Side-chain replacements in a minibinder modelled against cyanobacterial TsaE

The binder covers the N-terminal strand of TsaE, a tRNA threonylcarbamoyladenosine biosynthesis protein from Cyanophyceae, together with its C-terminal tail and a nearby helical patch. Every structure and binding outcome described here is a computed prediction rather than a measurement.

Target sequence: MPETITIEVYADNLHATQAIATQLAQLVQAGTIILLEGNLGSGKTTFMQAFGYALGINTTIASPTFTLIDEYIEGRLPLYHIDLYRLEPSQVPSLHLEEYWRGEDFPLGVVAIEWASKLPSIPAEHLKINLSAPMQSSCNKNEDLYLSQTDITLDEDFIDNLPSDRLIQLIAQGATYVELLKQFQLA

Starting binder, 69 residues: MLIIIRYQKGDVKYTIYIRRGSDRRDDDFDLTVFAVDDDGKKVKRTIHPDRFSVSDLLDLALKLRKRRR

The two are predicted to dock like this:
Amino acid sequence: MPETITIEVYADNLHATQAIATQLAQLVQAGTIILLEGNLGSGKTTFMQAFGYALGINTTIASPTFTLIDEYIEGRLPLYHIDLYRLEPSQVPSLHLEEYWRGEDFPLGVVAIEWASKLPSIPAEHLKINLSAPMQSSCNKNEDLYLSQTDITLDEDFIDNLPSDRLIQLIAQGATYVELLKQFQLA
Amino acid sequence: MLIIIRYQKGDVKYTIYIRRGSDRRDDDFDLTVFAVDDDGKKVKRTIHPDRFSVSDLLDLALKLRKRRR
């Protein structure tokens, strides 16, 4: 089975989102593909703004819902920010988005894709970042989650202080992204 | 803040739970690491990190896994 890492951060506010984005900007390398997911209000814009600022981009970053692709070349790496919300999947191939991560017509940088399910095929190797709120009754979801709470119950201090406002998931697909997350600092 | 790391390579599987310690005076430096292997065996450590990477915690989990039957 391939090596996999998922990091889940439960936090009370957007400062954790900003801190994670800032650190990832220091760790990413040319050719990085990020799939950014989350509902309205989940912190996607906060993530992208902190990520871009940590790359050295001083331009205000906003989701390119109408422009489809925004390019920022002033930072440590080019940032190609893509939002496929307005497109049907059949419209996506004509954009030739793979050129942003293949290094032929564009300098390799970081490609951040919102609504990546619109792609005809998702790049096999990528970093997925999910921004969500934890579910209201998480202990009712499945046995594994309940067992995790049981393990924490042996240490009451551990369980009673679980934050509930935000969940940030970092999911590595592929060896490069596993190694990136292994370098992630937690303290 | 709670951090959960889910790691798998071949037959090796860990879930690592990381939380700041409950001691209010030193919460920023004390981490409680609670690792669970695929047998459900649990190991707990309270550590005083200057800085910890995910790689450091995976190395710790491997050391804690070493045992004889």

The binder's first strand pairs with target Thr4 to Tyr10, while the start of its helix meets target Lys182 to Leu186. Each candidate is compared with the baseline, the best design so far. All replacements are in the binder.

The first candidate combines Leu2Ile and Ile5Glu, and predicted binding is greatly reduced. Leu2 originally rests against target Tyr10, Phe158 and Leu162, while binder Ile5 lies near target Ile7 and Leu186. The variant has no reliable pose. A charge in these nonpolar surroundings may be costly, but neither replacement is isolated.

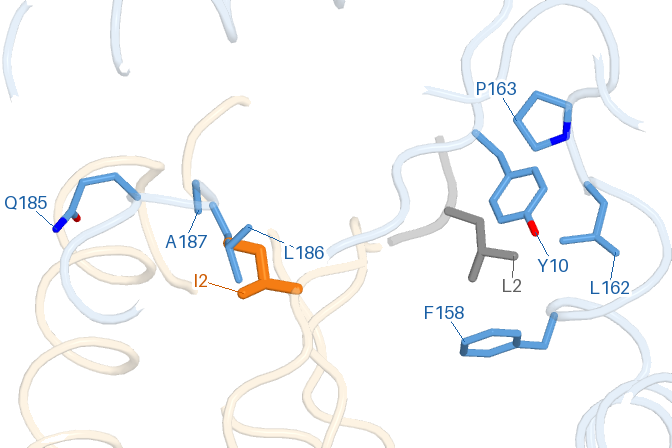
Leu2Ile, overlaid on the earlier pose near target Tyr10, Phe158 and Leu162, with the old side chain gray, the new one orange and target residues blue. Throughout, dashed lines are the polar contacts of just the one model drawn; the discussion ignores those that don't recur across predictions.

With Arg51Gln and Val54Phe, the modelled interaction gets weaker. Loop position 51 only grazes the target in either form. At helix position 54, phenylalanine keeps valine's contacts with target Ile7, Lys182, Phe184 and Leu186. The ring may crowd this site, although the contacts do not explain the decline.

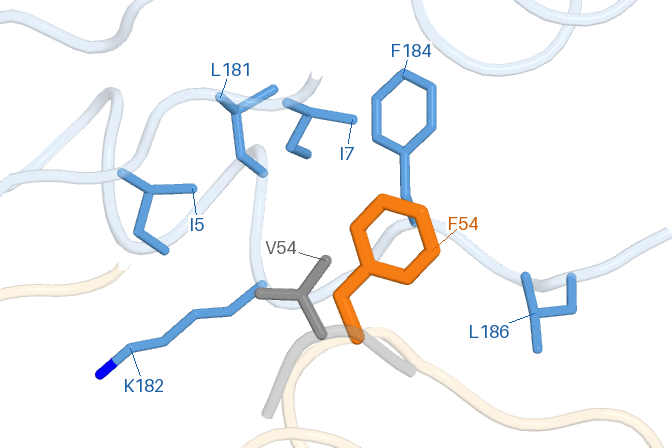
Val54Phe beside target Ile7, Lys182, Phe184 and Leu186.

Arg6His with Phe34Leu is expected to enhance affinity. On the first strand, histidine trades arginine's salt bridge to target Glu8 for a hydrogen bond and packing against target Thr6 and Glu8. On the third strand, Leu34 reaches target Phe158, where phenylalanine merely brushed target Asp151. Closer packing at either site could be responsible, and both replacements enter the baseline.

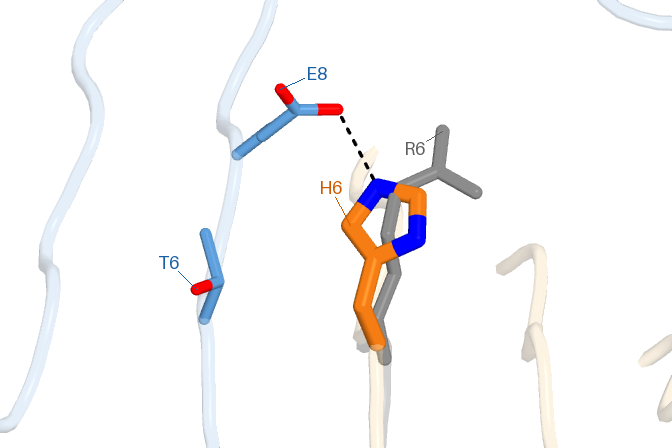
Arg6His beside target Thr6 and Glu8.

Next come Ile3Thr, Ile4Val and Val54Ala, and predicted binding is reduced. Thr3 loses isoleucine's packing on target Val9 and Leu186, and Ala54 no longer packs against target Phe184 or Leu186. Val4 still meets target Tyr10. Lost nonpolar contact at positions 3 and 54 is a plausible cause.

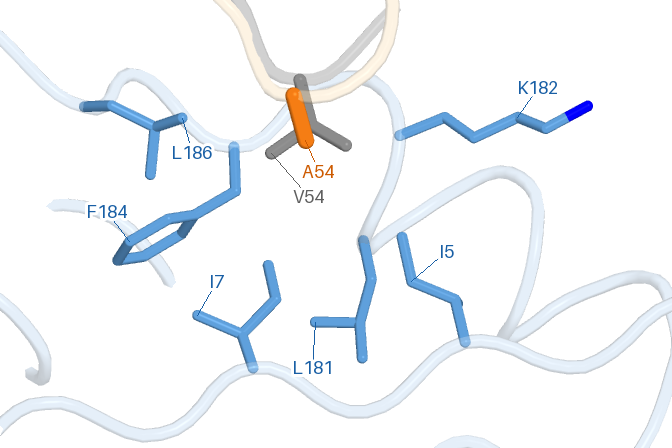
Val54Ala near target Lys182, Phe184 and Leu186.

Leu2Arg leaves predicted binding essentially unchanged. Arginine gives up target Phe158, Ile159 and Leu162, but keeps Tyr10 and hydrogen-bonds to the backbone of target Asp160. Its long chain and polar tip may compensate for the lost packing. The baseline retains leucine.

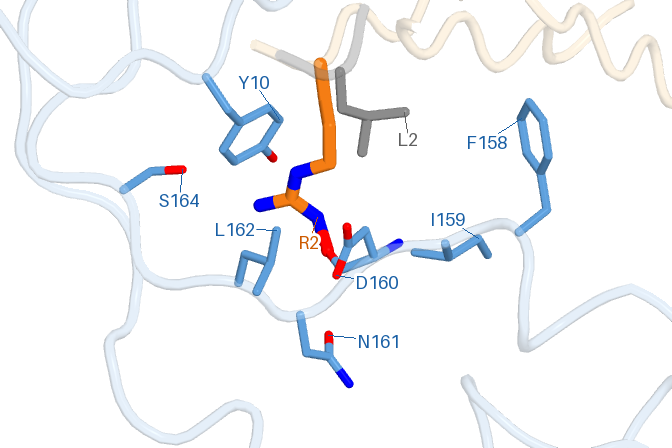
Leu2Arg among target Tyr10, Phe158, Asp160 and Leu162.

The modelled interaction weakens with Leu2Gln and Lys42Pro. Gln2 keeps the backbone bond to target Tyr10 but packs only on target Leu162, without arginine's compensating bond. Position 42 has little target contact before or after, though proline could disturb the binder's fourth strand. Either change may contribute.

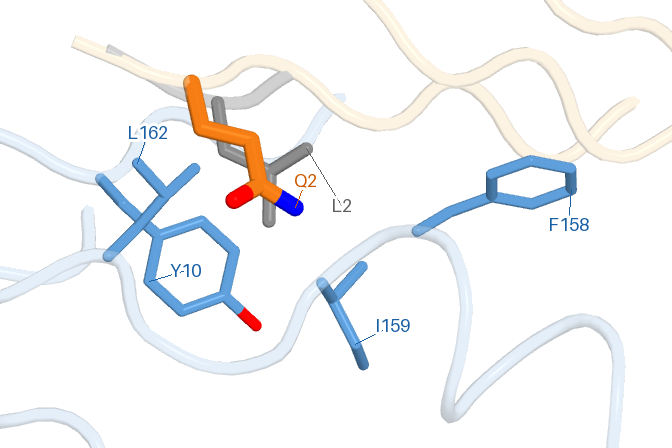
Leu2Gln near target Tyr10, Phe158, Ile159 and Leu162.

Pairing Tyr17Phe with Val54Pro is expected to reduce affinity. On the second strand, Phe17 keeps target Phe158 and exchanges Ile159 for Leu154. Pro54 preserves valine's packing but, lacking an amide hydrogen, loses the backbone bond to target Phe184. That loss is a likely contributor, though it is not tested separately.

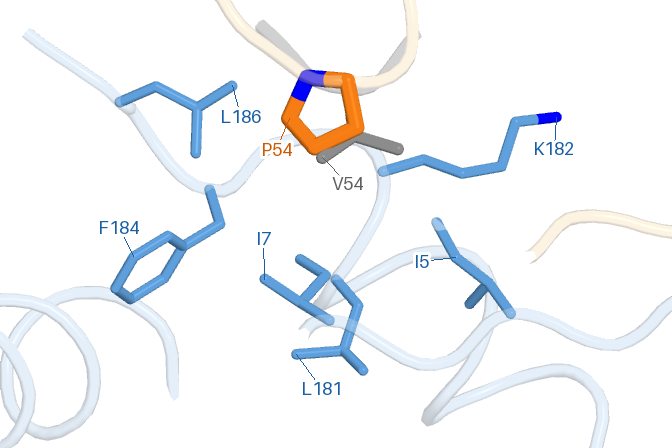
Val54Pro beside target Lys182, Phe184 and Leu186.

For Arg51Gly, Phe52Trp and Ser53Thr, all in the loop before the helix, predicted binding is improved. Gly51 removes a side chain that scarcely reached the target. Trp52 keeps the backbone bond to target Leu186 but loses those to Gln185 and Ala187, while Thr53 packs on target Gln183, which serine only skimmed. The loop may settle better against the tail, but credit cannot be divided. All three are carried forward.

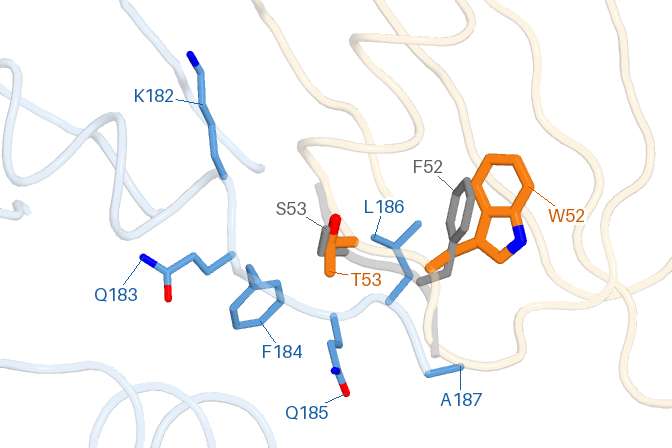
Phe52Trp and Ser53Thr along target Lys182 to Ala187.

Lys9Val makes the modelled interaction stronger. Lysine lay against target Glu3, which valine hardly reaches, so direct contact does not explain the gain. Valine favors strand geometry and may steady the binder's first strand. Elsewhere, binder Ile5, Leu34 and Pro49 gain packing on target Ile7, Leu154 and Leu186, respectively. The baseline now includes this replacement.

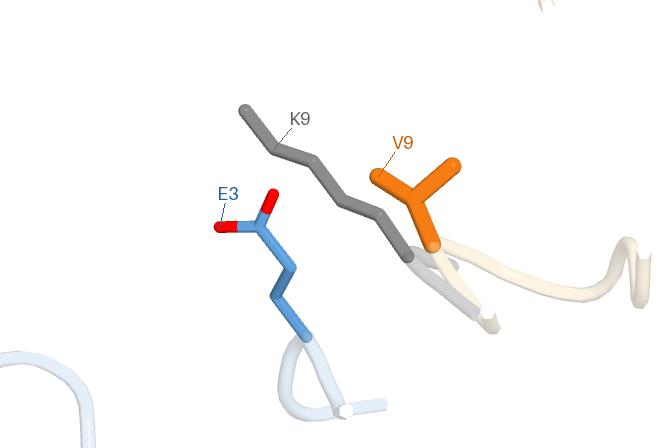
Lys9Val near target Glu3.

A candidate carrying Leu2Phe, Leu31Tyr and Leu58Tyr shows reduced predicted binding. Phe2 exchanges target Ile159 for Phe158, and Tyr31, on the third strand, stays on target Leu186. In the helix, Tyr58 leaves leucine's partners, target Ile5 and Lys182, for target Met1 and Pro2. Binder Tyr7 also loses its hydrogen bond to target Glu3, suggesting that the added bulk rearranges this end of the interface.

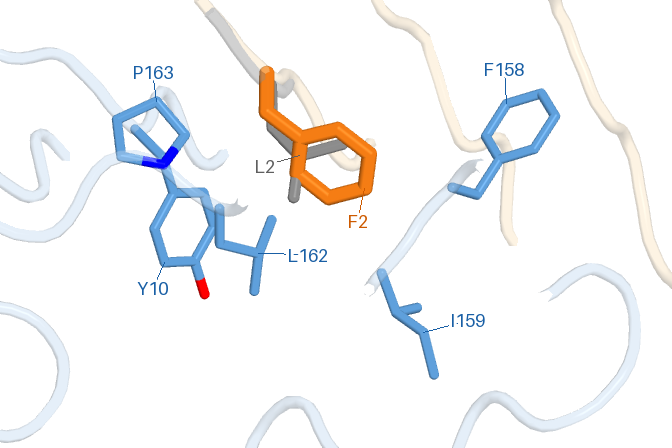
Leu2Phe among target Tyr10, Phe158, Ile159 and Leu162.

When Ile3Thr and Val54Ala are combined, the modelled interaction gets weaker. Thr3 loses its hold on target Val9, and Ala54 loses packing on target Leu181 and Phe184 despite retaining the backbone bond. This pair is thus unfavorable even without Ile4Val, probably because both side chains offer less nonpolar surface.

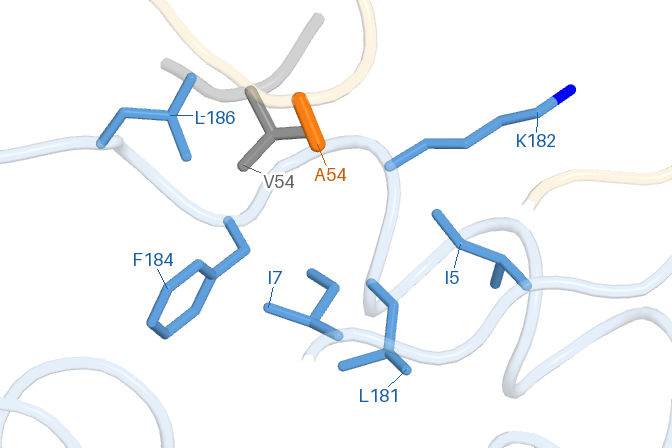
Val54Ala near target Leu181, Lys182 and Phe184.

Val54Ala with Ser55Arg is expected to reduce affinity sharply. Ala54 again gives up target Leu181 and Phe184 as packing partners. Arg55 keeps serine's contacts with target Lys182 and adds a salt bridge to target Glu179, but binder Leu31 and Pro49 lose target Leu186. An exposed ion pair apparently cannot offset these losses, and arginine may itself be unfavorable here.

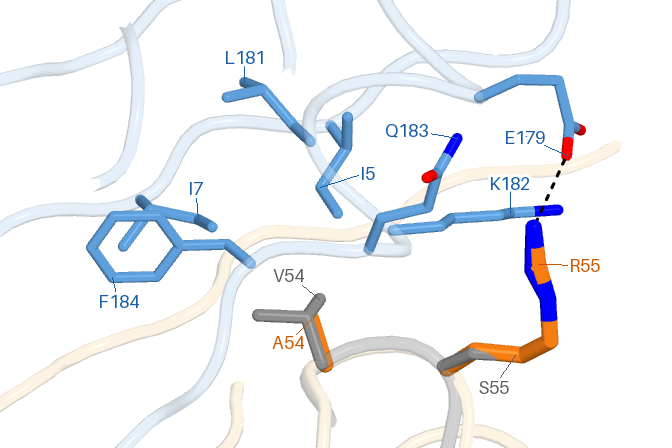
Val54Ala and Ser55Arg near target Glu179, Leu181, Lys182 and Phe184.

With Ile4Val and Lys13Arg, predicted binding is about the same. Val4 keeps the backbone bond to target Glu8 but loses isoleucine's packing on target Tyr10 and Gln149. Position 13, on the second strand, has no consistent target contact with either side chain. Neither replacement is kept.

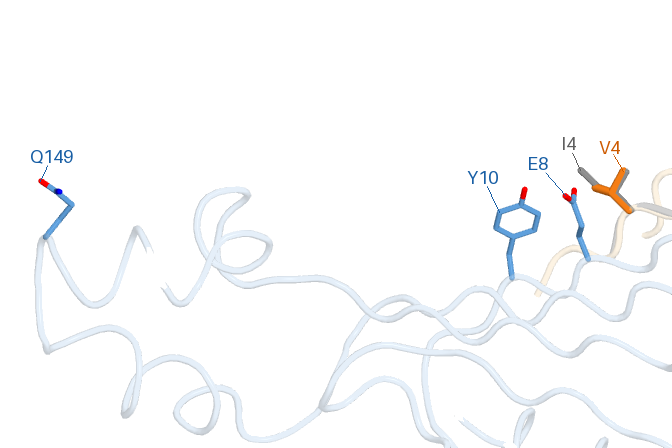
Ile4Val near target Glu8, Tyr10 and Gln149.

Ile4Val alone has no appreciable effect on the modelled interaction. Valine here retains the backbone bond and target Tyr10, losing only target Gln149. Isoleucine's extra carbon therefore seems dispensable, and the baseline stands.

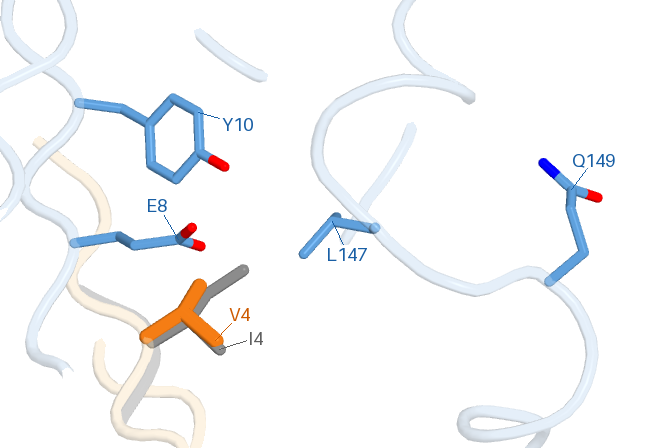
Ile4Val beside target Glu8, Tyr10 and Gln149.

Trp52Met reduces predicted binding. Methionine keeps the backbone bond to target Leu186 but loses the packing that tryptophan makes on it in this baseline, and binder Leu31 and Pro49 lose that residue too. The broad indole ring probably helps organize a nonpolar cluster around the target's tail.

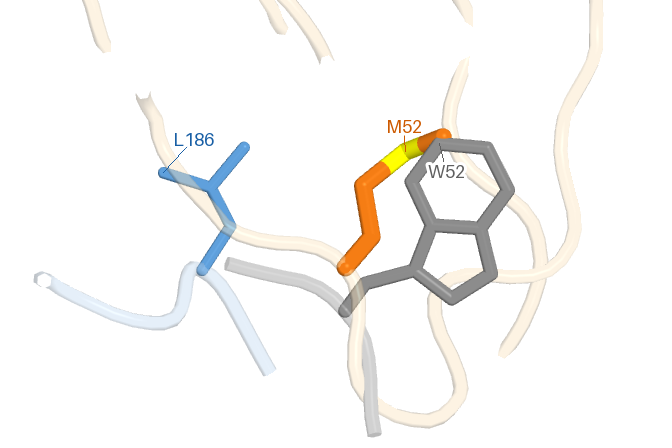
Trp52Met beside target Leu186.

The best design overall carries Arg6His, Lys9Val, Phe34Leu, Arg51Gly, Phe52Trp and Ser53Thr. Its interface is modelled with confidence, and its predicted binding is greatly improved over the start.

Final binder: MLIIIHYQVGDVKYTIYIRRGSDRRDDDFDLTVLAVDDDGKKVKRTIHPDGWTVSDLLDLALKLRKRRR

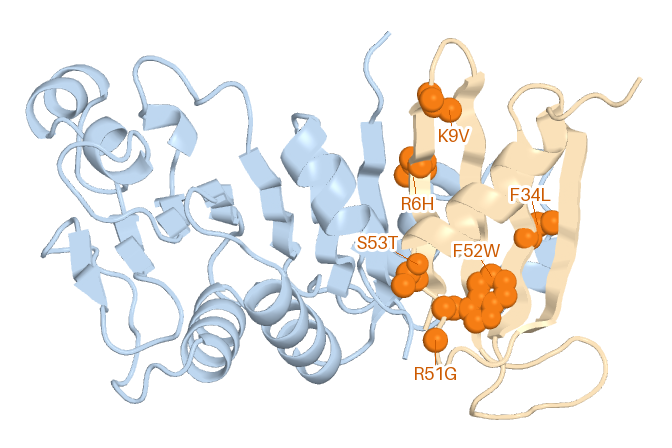
The final complex, with the target pale blue, the binder pale orange and side chains that differ from the start as orange spheres.

The predictions favor a binder whose positions 2, 4, 6 and 8 pair through the backbone with target Tyr10, Glu8, Thr6 and Thr4. Position 2 accepts leucine or arginine, and position 4 isoleucine or valine. The best design keeps isoleucine at 3 and 5, has strand-favoring valine at 9, and sets Tyr17 and Leu34 against target Leu154 and Phe158. His6 and Leu34 are supported only as a pair, and Gly51, Trp52 and Thr53 improve on their starting residues only as a group.

At the target's tail, the models prefer tryptophan to methionine at binder position 52, covering target Leu186. Position 54 appears to need a medium-sized nonpolar side chain such as valine, with an amide free to bond to target Phe184. Changes to avoid, although each was seen only in combination, include polar residues at 3 or 5, proline at 42, alanine, phenylalanine or proline at 54, arginine at 55, and aromatic rings at 2, 31 and 58.